The target was a PKD domain-containing protein from Rothia.

Target sequence: MRTDRRTGQTYLCTPKTPEGQDPAPVEYTLPDGEVIEAPAPIVVNAEDFRNLGILPSTAHQERAPHTLKNYNTNFWASPQEQTFDIEMGGVPVQVRATPVSYRFDYGDGESLNTVNAGYQLGEEVWDEPTPTSHKYVQPGDYTYAVTTFYRGEFSVAGGPWQVIDGTGEAVSEGQLVRVWRTQVGLVADDCSADGGAWGCPGTDR

Starting nanobody sequence: QVQLVESGGGLVQVGGSLRLSCVVSGSDFDDSSVGWYRQAPGKRREMVADIRPKGYKIYAGSVKGRFTISRDNAKKTSYLQMNNVKPEDTGVYYCRLKDSPEYWGQGTQVTVSS

Predicted complex (target, then binder):
């Protein structure tokens, strides 16, 4: 039985069992010096973390959206750590999401799980493998996406950072990958001028 | 099938108030957290408020003391009361029902004018 000292009202308390002991109240000192009592320690759980609106990495492709079948097509991601300022029970809480791994889905049924975000090669590099490059064996249109996995941490009222039990993930917007065939035989005179563009006449998927 | 219907968006003056509603069709509202998110043009979508099934509330720091989230499980509805609105509150507001699969509303525009 508990009595609210401000109103004098009495509340019925359920006795604790050994298996179901209630957590003790916790006091938090806010940055302005105010003290707030919470009925239990403030915890950011995995569901709270996933609900923060964590953004995916930006997904990139060399020379997007074009590539050739059987070429090493370079894909990479631009991840960033994200921070969130929230309030729980009147107490300020900071959450940070740190990228820790990636899944590259290349859209042809193949995927890669890696800790490597990859990197850009540059316009003059056409067929160079990277940790996150991929070869398409058939011409056609595919949808590429990158899932970024995040570890979470939180700090209550400016206190020490604590690890969130669980992970977050965010999937990038799907991007078109257009895979062309290489023409066979003597094609030097049948295609565009010396600066050659993709999509020469007669390309088929 | 779960559906979310958002309402209450519109034009509001700086310092004014607006109430958003999210009515959920489906049987899992009582056991799901409901979240409100917003996205301004050229900015990332951000969490504004979240309310757990039993009423525990989480707010973005930017809306502390100005916005209040609530839920009425009998009506399968979540409310976002927006008070003392600021120009930075302008954006498309989304309702989200967390379960498996994840469900979103279509969004409602809030525009804060001076």
């Amino acid at each position: 039985m508990r009595t609210d000292r401000r109103t004098g009202q009495t509340y019925l308390c359920t006795p604790k069992t050994p298996e179901g002991q209630d957590p003790a109240p916790v006091e938090y000192t806010l940055p302005d010096g105010e003290v707030i009592e919470a009925p239990a320690p403030i915890v950011v759980n995995a569901e709270d973390f996933r609900n923060l609106g964590i953004l995916p990495s930006t997904a990139h492709q060399e020379r997007a959206p074009h590539t050739l079948k059987n070429y090493n097509t370079n894909f990479w991601a631009s991840p960033q750590e994200q921070t969130f300022d929230i309030e729980m029970g009147g107490v300020p809480v900071q959450v940070r999401a740190t990228p820790v791994s990636y899944r590259f889905d290349y859209g042809d049924g193949e995927s890669l799980n890696t800790v490597n975000a990859g990197y850009q090669l540059g316009e003059e590099v056409w067929d160079e493998p990277t940790p996150t490059s991929h070869k398409y064996v058939q011409p056609g249109d595919y949808t590429y996406a990158v899932t970024t996995f995040y570890r979470g941490e939180f700090s209550v009222a400016g206190g020490p950072w604590q690890v969130i039990d669980g992970t977050g993930e965010a999937v990038s917007e799907g991007q078109l990958v257009r895979v062309w065939r290489t023409q066979v035989g003597l094609v030097a005179d049948d295609c565009s001028a010396d600066g050659g563009a993709w999509g020469c006449p007669g390309t088929d998927r | 099938q779960v559906q979310l219907v958002e309402s209450g968006g519109g034009l509001v003056q700086v310092g004014g108030s607006l109430r958003l509603s999210c009515v959920v069709s489906g049987s899992d509202f009582d056991d799901s957290s409901v979240g409100w998110y917003r996205q301004a043009p050229g900015k990332r979508r951000e969490m504004v408020a979240d309310i757990r099934p039993k009423g525990y509330k989480i707010y973005a720091g930017s809306v502390k003391g100005r916005f209040t989230i609530s839920r009425d499980n009998a009506k399968k509805t979540s409310y976002l009361q927006m008070n003392n609105v600021k120009p930075e509150d302008t954006g498309v507001y989304y309702c989200r029902l967390k379960d498996s699969p994840e469900y979103w509303g279509q969004g409602t525009q809030v525009t804060v004018s001076s």

Every structure and binding outcome described here came from computation rather than measurement.

In the first round, predicted binding after R52A was far worse than that of the starting design, which remained the reference (the best design so far). R52, in the binder's CDR2, had formed a salt bridge with target D48. Alanine has neither the charge nor the reach for that pairing, and the variant could not be placed reliably.

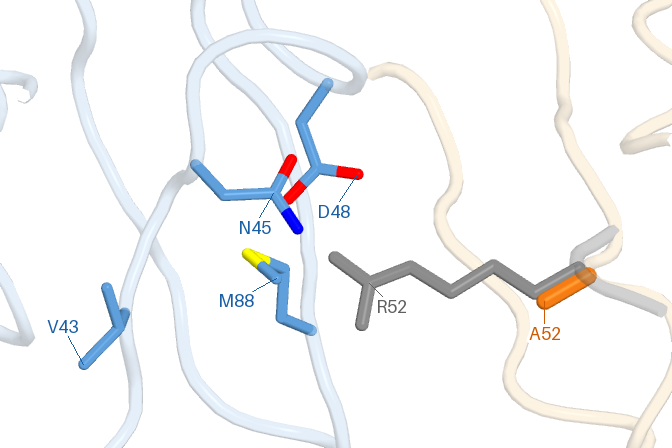
R52A overlaid on the earlier pose, with the old side chain in gray, the new one in orange, and target V43, N45, D48 and M88 in blue. Dashes in these pictures mark polar contacts in a single prediction; some don't hold up in repeat predictions, and the text doesn't count them.

Within the binder's CDR3, R96T decreased the predicted affinity. R96 had lain against target N51 and hydrogen-bonded to it, across a distance that threonine was probably too short to span. The modelled pose became uncertain, and arginine was retained.

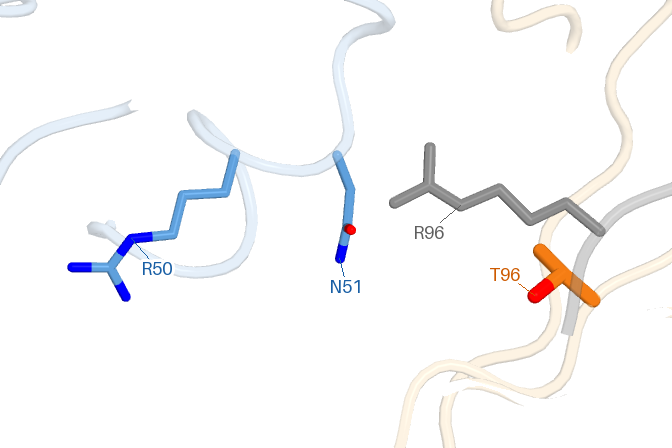
R96T beside target R50 and N51.

Following I58Y in CDR2, the target was expected to be bound far less well than by the reference. Binder I58 had nestled against target D48, I86 and M88, whereas the variant had no dependable pose and was discarded. This partly hydrophobic site may have lacked room for an aromatic ring.

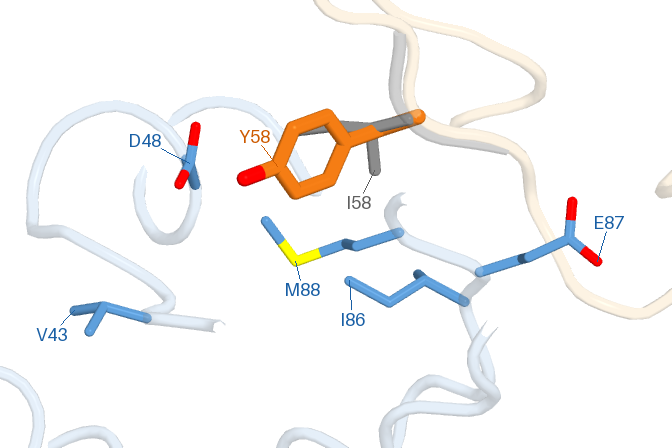
I58Y overlaid on the earlier pose, with target V43, D48, I86, E87 and M88.

When R52N and P53S were modelled together in CDR2, the complex was greatly destabilized, and neither was kept. Neutral asparagine could not reproduce the salt bridge to target D48, while binder P53 had made no consistent contact. The variant's placement was uncertain, and the two effects could not be separated.

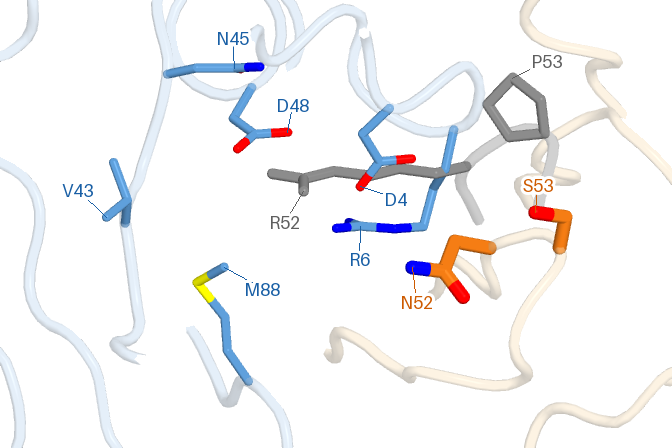
R52N and P53S with target D4, R6, V43, N45, D48 and M88.

Introduced into CDR2, Y56F improved the predicted affinity and gave a new reference. Tyrosine had packed against target M88; phenylalanine contacted both M88 and G89, suggesting that a ring without the hydroxyl better suited this nonpolar patch. Binder K57 gained a backbone hydrogen bond with target G89, and binder K98 a salt bridge with target D48. The hydrogen bonds from binder S33 to target E47 and from binder Y37 to the target N51 backbone were lost, as was the contact of binder I58 with target D48.

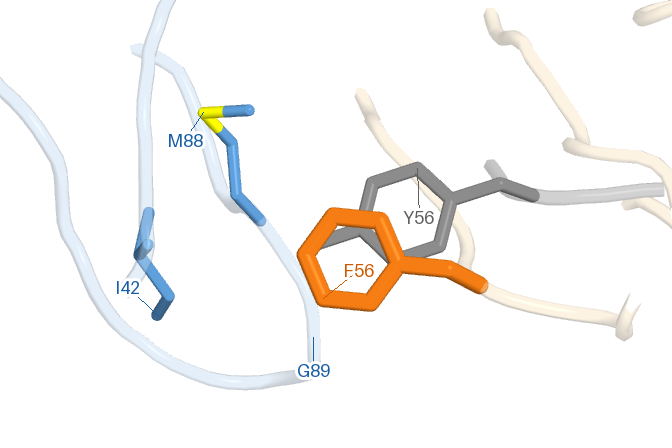
Y56F with target I42, M88 and G89.

The CDR2 substitutions R52D and F56N together greatly weakened computed binding and were dropped. Aspartate reversed the charge that had paired with target D48, and asparagine removed the ring that had covered target M88 and G89. Either could have contributed, and no reliable pose emerged.

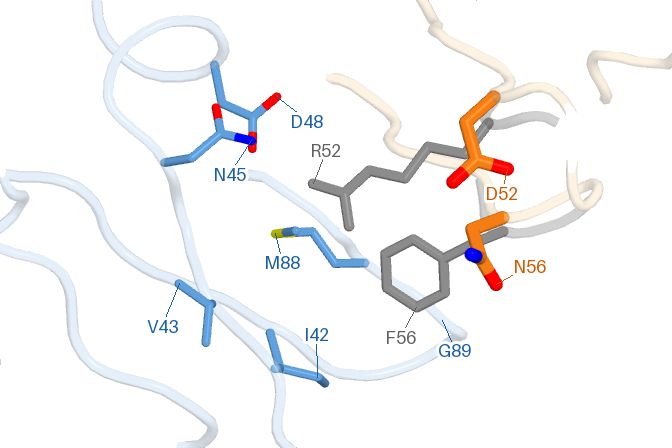
R52D and F56N with target I42, V43, N45, D48, M88 and G89.

Predicted binding after R52H and Y59N, both in CDR2, was far worse than that of the reference, which stood. Histidine, shorter than arginine and mostly neutral, was probably a poor partner for target D48. Binder Y59 had shared a backbone hydrogen bond with target E87, but the paired substitution and uncertain pose left its role unresolved.

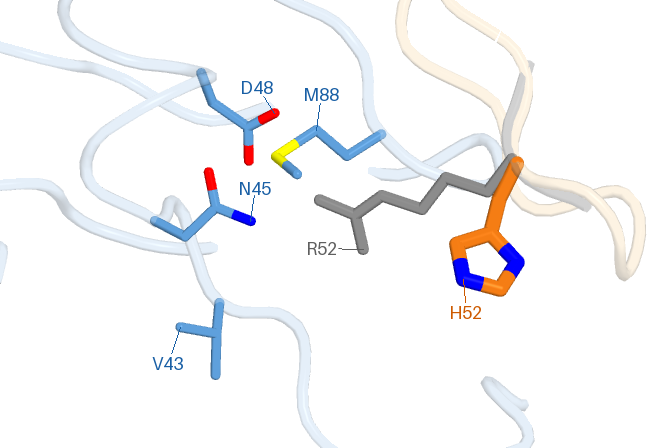
R52H overlaid on the earlier pose, with target V43, N45, D48 and M88.

Within CDR1, S33R sharply decreased the predicted affinity and was not adopted in this round. Binder S33 had no persistent target contact in the reference, and the variant could not be positioned with confidence, so the contacts offered no explanation.

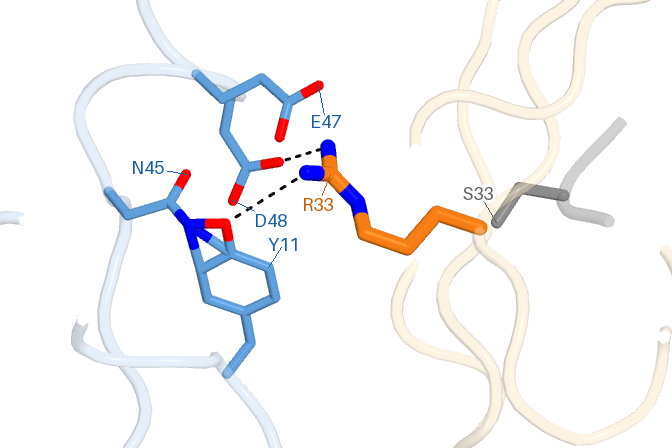
S33R with target Y11, N45, E47 and D48.

Following F56T, the target was predicted to be bound less well than by the reference. Threonine made no lasting contact where phenylalanine had rested on target M88 and G89, which suggested that the ring's nonpolar surface mattered in this design. Binder F56 stayed.

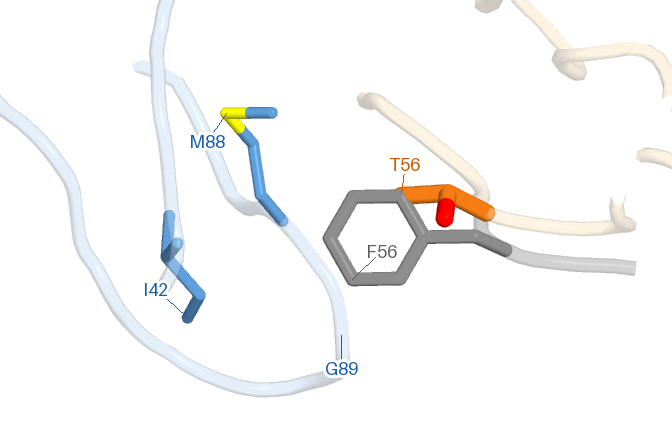
F56T with target I42, M88 and G89.

When K57R was modelled in CDR2, the complex was strongly destabilized and its geometry became uncertain, so lysine was retained. Binder K57 had bonded to target G89 backbone to backbone. Arginine preserves both the backbone and the charge, leaving the result unexplained.

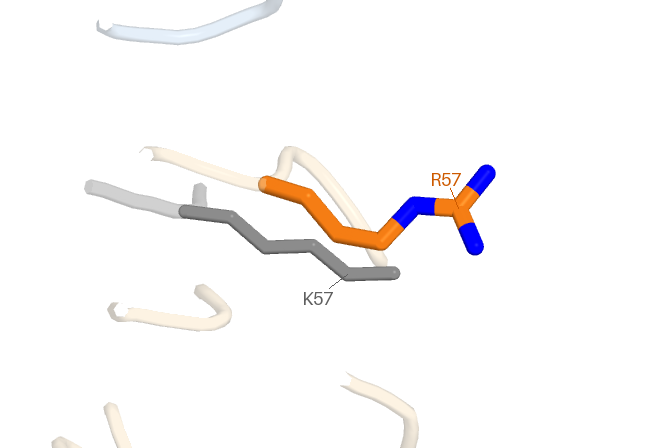
K57R, with no target residue near enough to be drawn.

Introduced together, S33R and Y59G improved the predicted affinity, and both entered the reference. Binder R33 packed against target E47 and D48 and formed salt bridges with these acidic helix residues, while binder G59 kept the backbone hydrogen bond with target E87. Binder Y37 recovered its bond to the target N51 backbone, and binder I58 gained packing against target D48 and I86. Binder K57 lost its bond to target G89, and binder K98 its contacts with target E47 and D48. Since S33R alone had fared much worse, its accommodation apparently depended on replacing binder Y59, although the contacts did not show why.

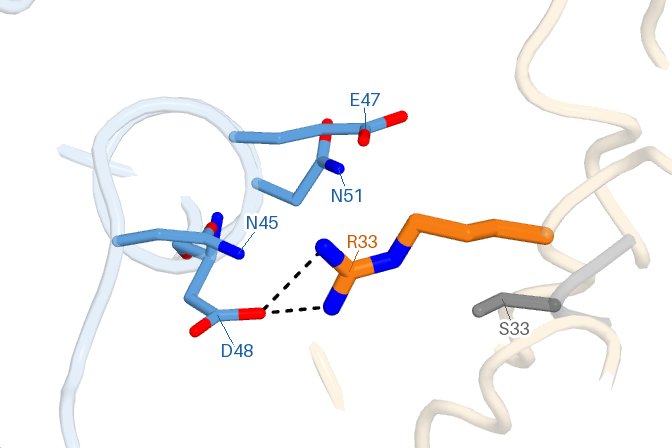
S33R with target N45, E47, D48 and N51.

The CDR2 substitution G59H strengthened computed binding and was carried forward. Histidine made the same backbone hydrogen bond with target E87 as glycine and tyrosine had. No new contact accounted for the gain, though a backbone less flexible than that of glycine may have helped.

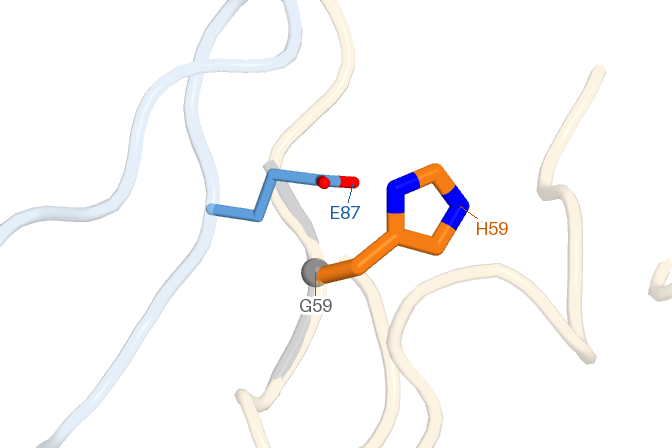
G59H beside target E87.

Predicted binding after R33K was far worse than that of the reference, and the variant, which had no reliable pose, was set aside. Positive charge alone thus seemed insufficient here. Arginine's broad, flat guanidinium group may have engaged target E47 and D48 together in a way that lysine's amine could not.

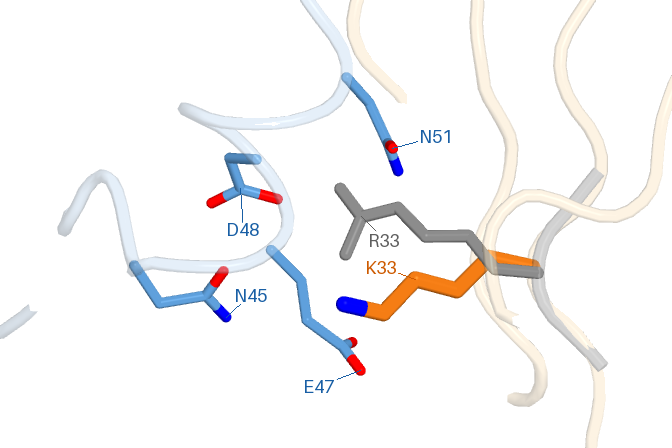
R33K overlaid on the earlier pose, with target N45, E47, D48 and N51.

At the same CDR1 position, R33T greatly decreased the predicted affinity and was rejected. Threonine kept no regular contact with the target, so the salt bridges to its E47 and D48 disappeared, and the pose shifted. Binder Y37, M47 and R52 lost their respective contacts with target N51, L52 and V43. New contacts from binder R44 and K57 to target P56 and G89 apparently did not compensate.

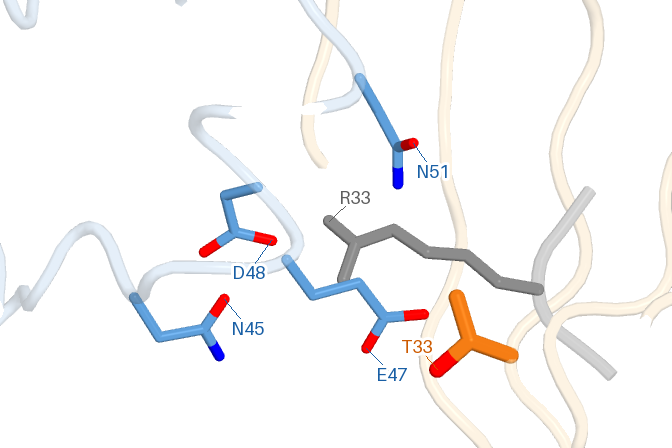
R33T with target N45, E47, D48 and N51.

Following K98Q in CDR3, the target was expected to be bound about as well as by the reference, which was left unchanged. Lysine had only grazed target N51, whereas glutamine hydrogen-bonded to target E47 and N51 and packed against the former. Binder K57 regained its bond to target G89, but binder M47 lost contact with target L52, so gains and losses may have cancelled.

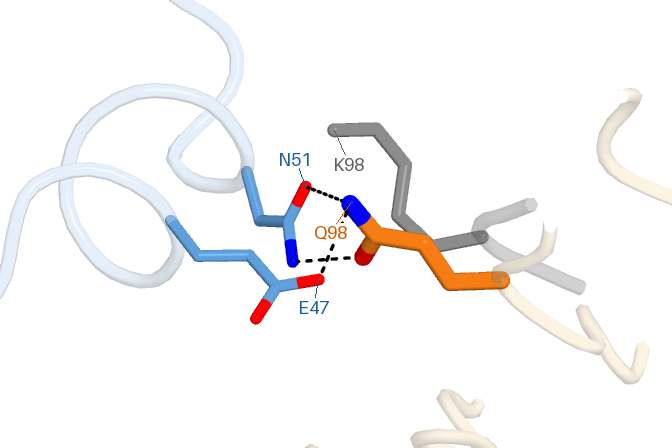
K98Q with target E47 and N51.

When F56T was modelled in the current reference, the stability of the complex was essentially unaffected, and phenylalanine was kept. Threonine merely brushed target M88, giving up the ring's packing against M88 and G89. The same substitution had been costly earlier, so the interface may have depended less on this patch once binder R33 and H59 were present.

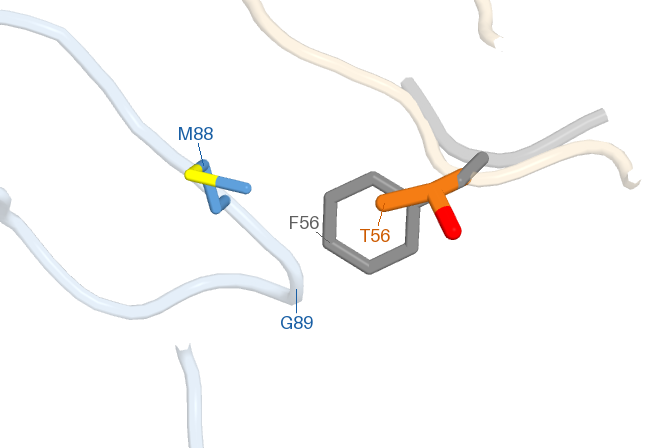
F56T with target M88 and G89.

Introduced into CDR2, R52K roughly conserved the predicted affinity and did not displace the reference. Lysine maintained the salt bridge with target D48, although arginine's hydrogen bond to the target V43 backbone was lost, along with the packing of binder I58 on target D48. A long, positively charged side chain therefore appeared to be the main requirement at this position.

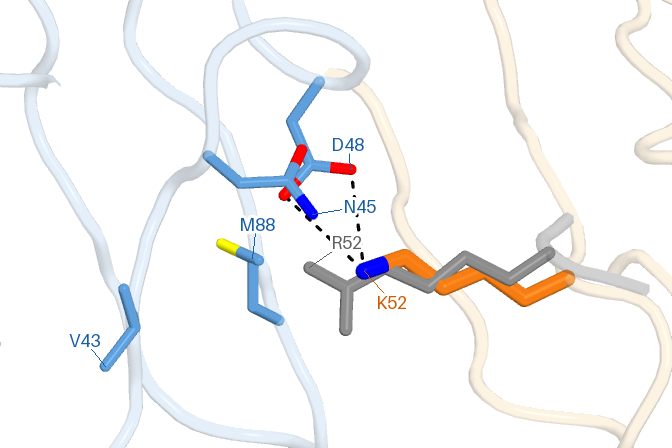
R52K with target V43, N45, D48 and M88.

The CDR1 substitution R33G weakened computed binding and was not kept. Glycine offered nothing in place of the salt bridges to target E47 and D48. Binder M47, R52 and I58 lost their respective contacts with target L52, V43 and D48, while binder R44 and K57 gained contacts with target P56 and G89. Why glycine cost less than lysine or threonine was not clear from the contacts.

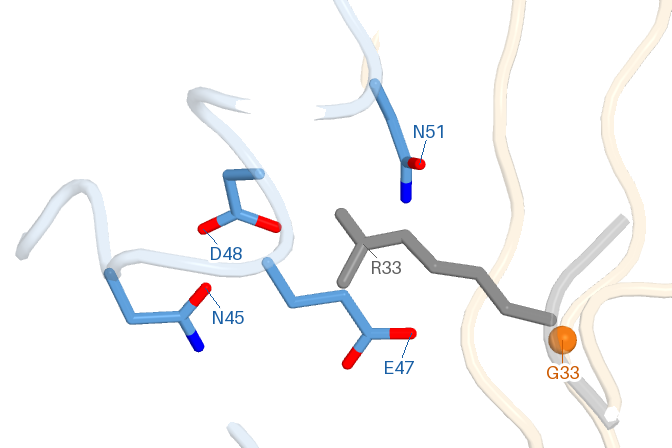
R33G with target N45, E47, D48 and N51.

The best design overall was the reference established by G59H. It differed from the starting nanobody by S33R, Y56F and Y59H, and was predicted to bind far better, through a confidently modelled interface.

Final sequence: QVQLVESGGGLVQVGGSLRLSCVVSGSDFDDSRVGWYRQAPGKRREMVADIRPKGFKIHAGSVKGRFTISRDNAKKTSYLQMNNVKPEDTGVYYCRLKDSPEYWGQGTQVTVSS

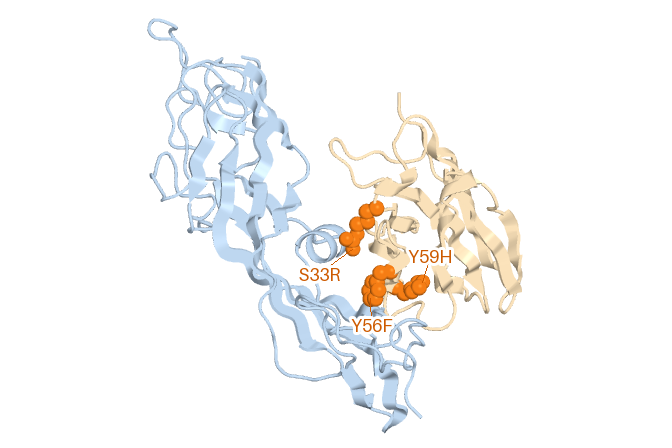
The whole final complex, with the target in pale blue, the binder in pale orange, and the side chains that differ from the start as orange spheres.

Taken together, the predictions favored a binder that met the target's acidic E47 and D48 with long, positively charged side chains. Binder position 52 accepted arginine or lysine. Position 33 did best with arginine, but only with glycine or, better, histidine in place of tyrosine at position 59, whose backbone paired with target E87. Against the target's nonpolar I86, M88 and G89, the models favored isoleucine at binder position 58 and phenylalanine at 56, although threonine served about as well at 56 in the best design. They also preferred arginine to threonine at binder position 96, facing target N51. The binder's framework residues Y37, R44, M47, G61 and K64 completed the interface but were never varied.

The predictions disfavored removing or reversing the charge at binder position 52, placing a bulky tyrosine at 58, and replacing an established R33 with a small residue. They also argued against treating lysine and arginine as interchangeable, since the exchange was tolerated at binder position 52 but very costly at 33 and 57.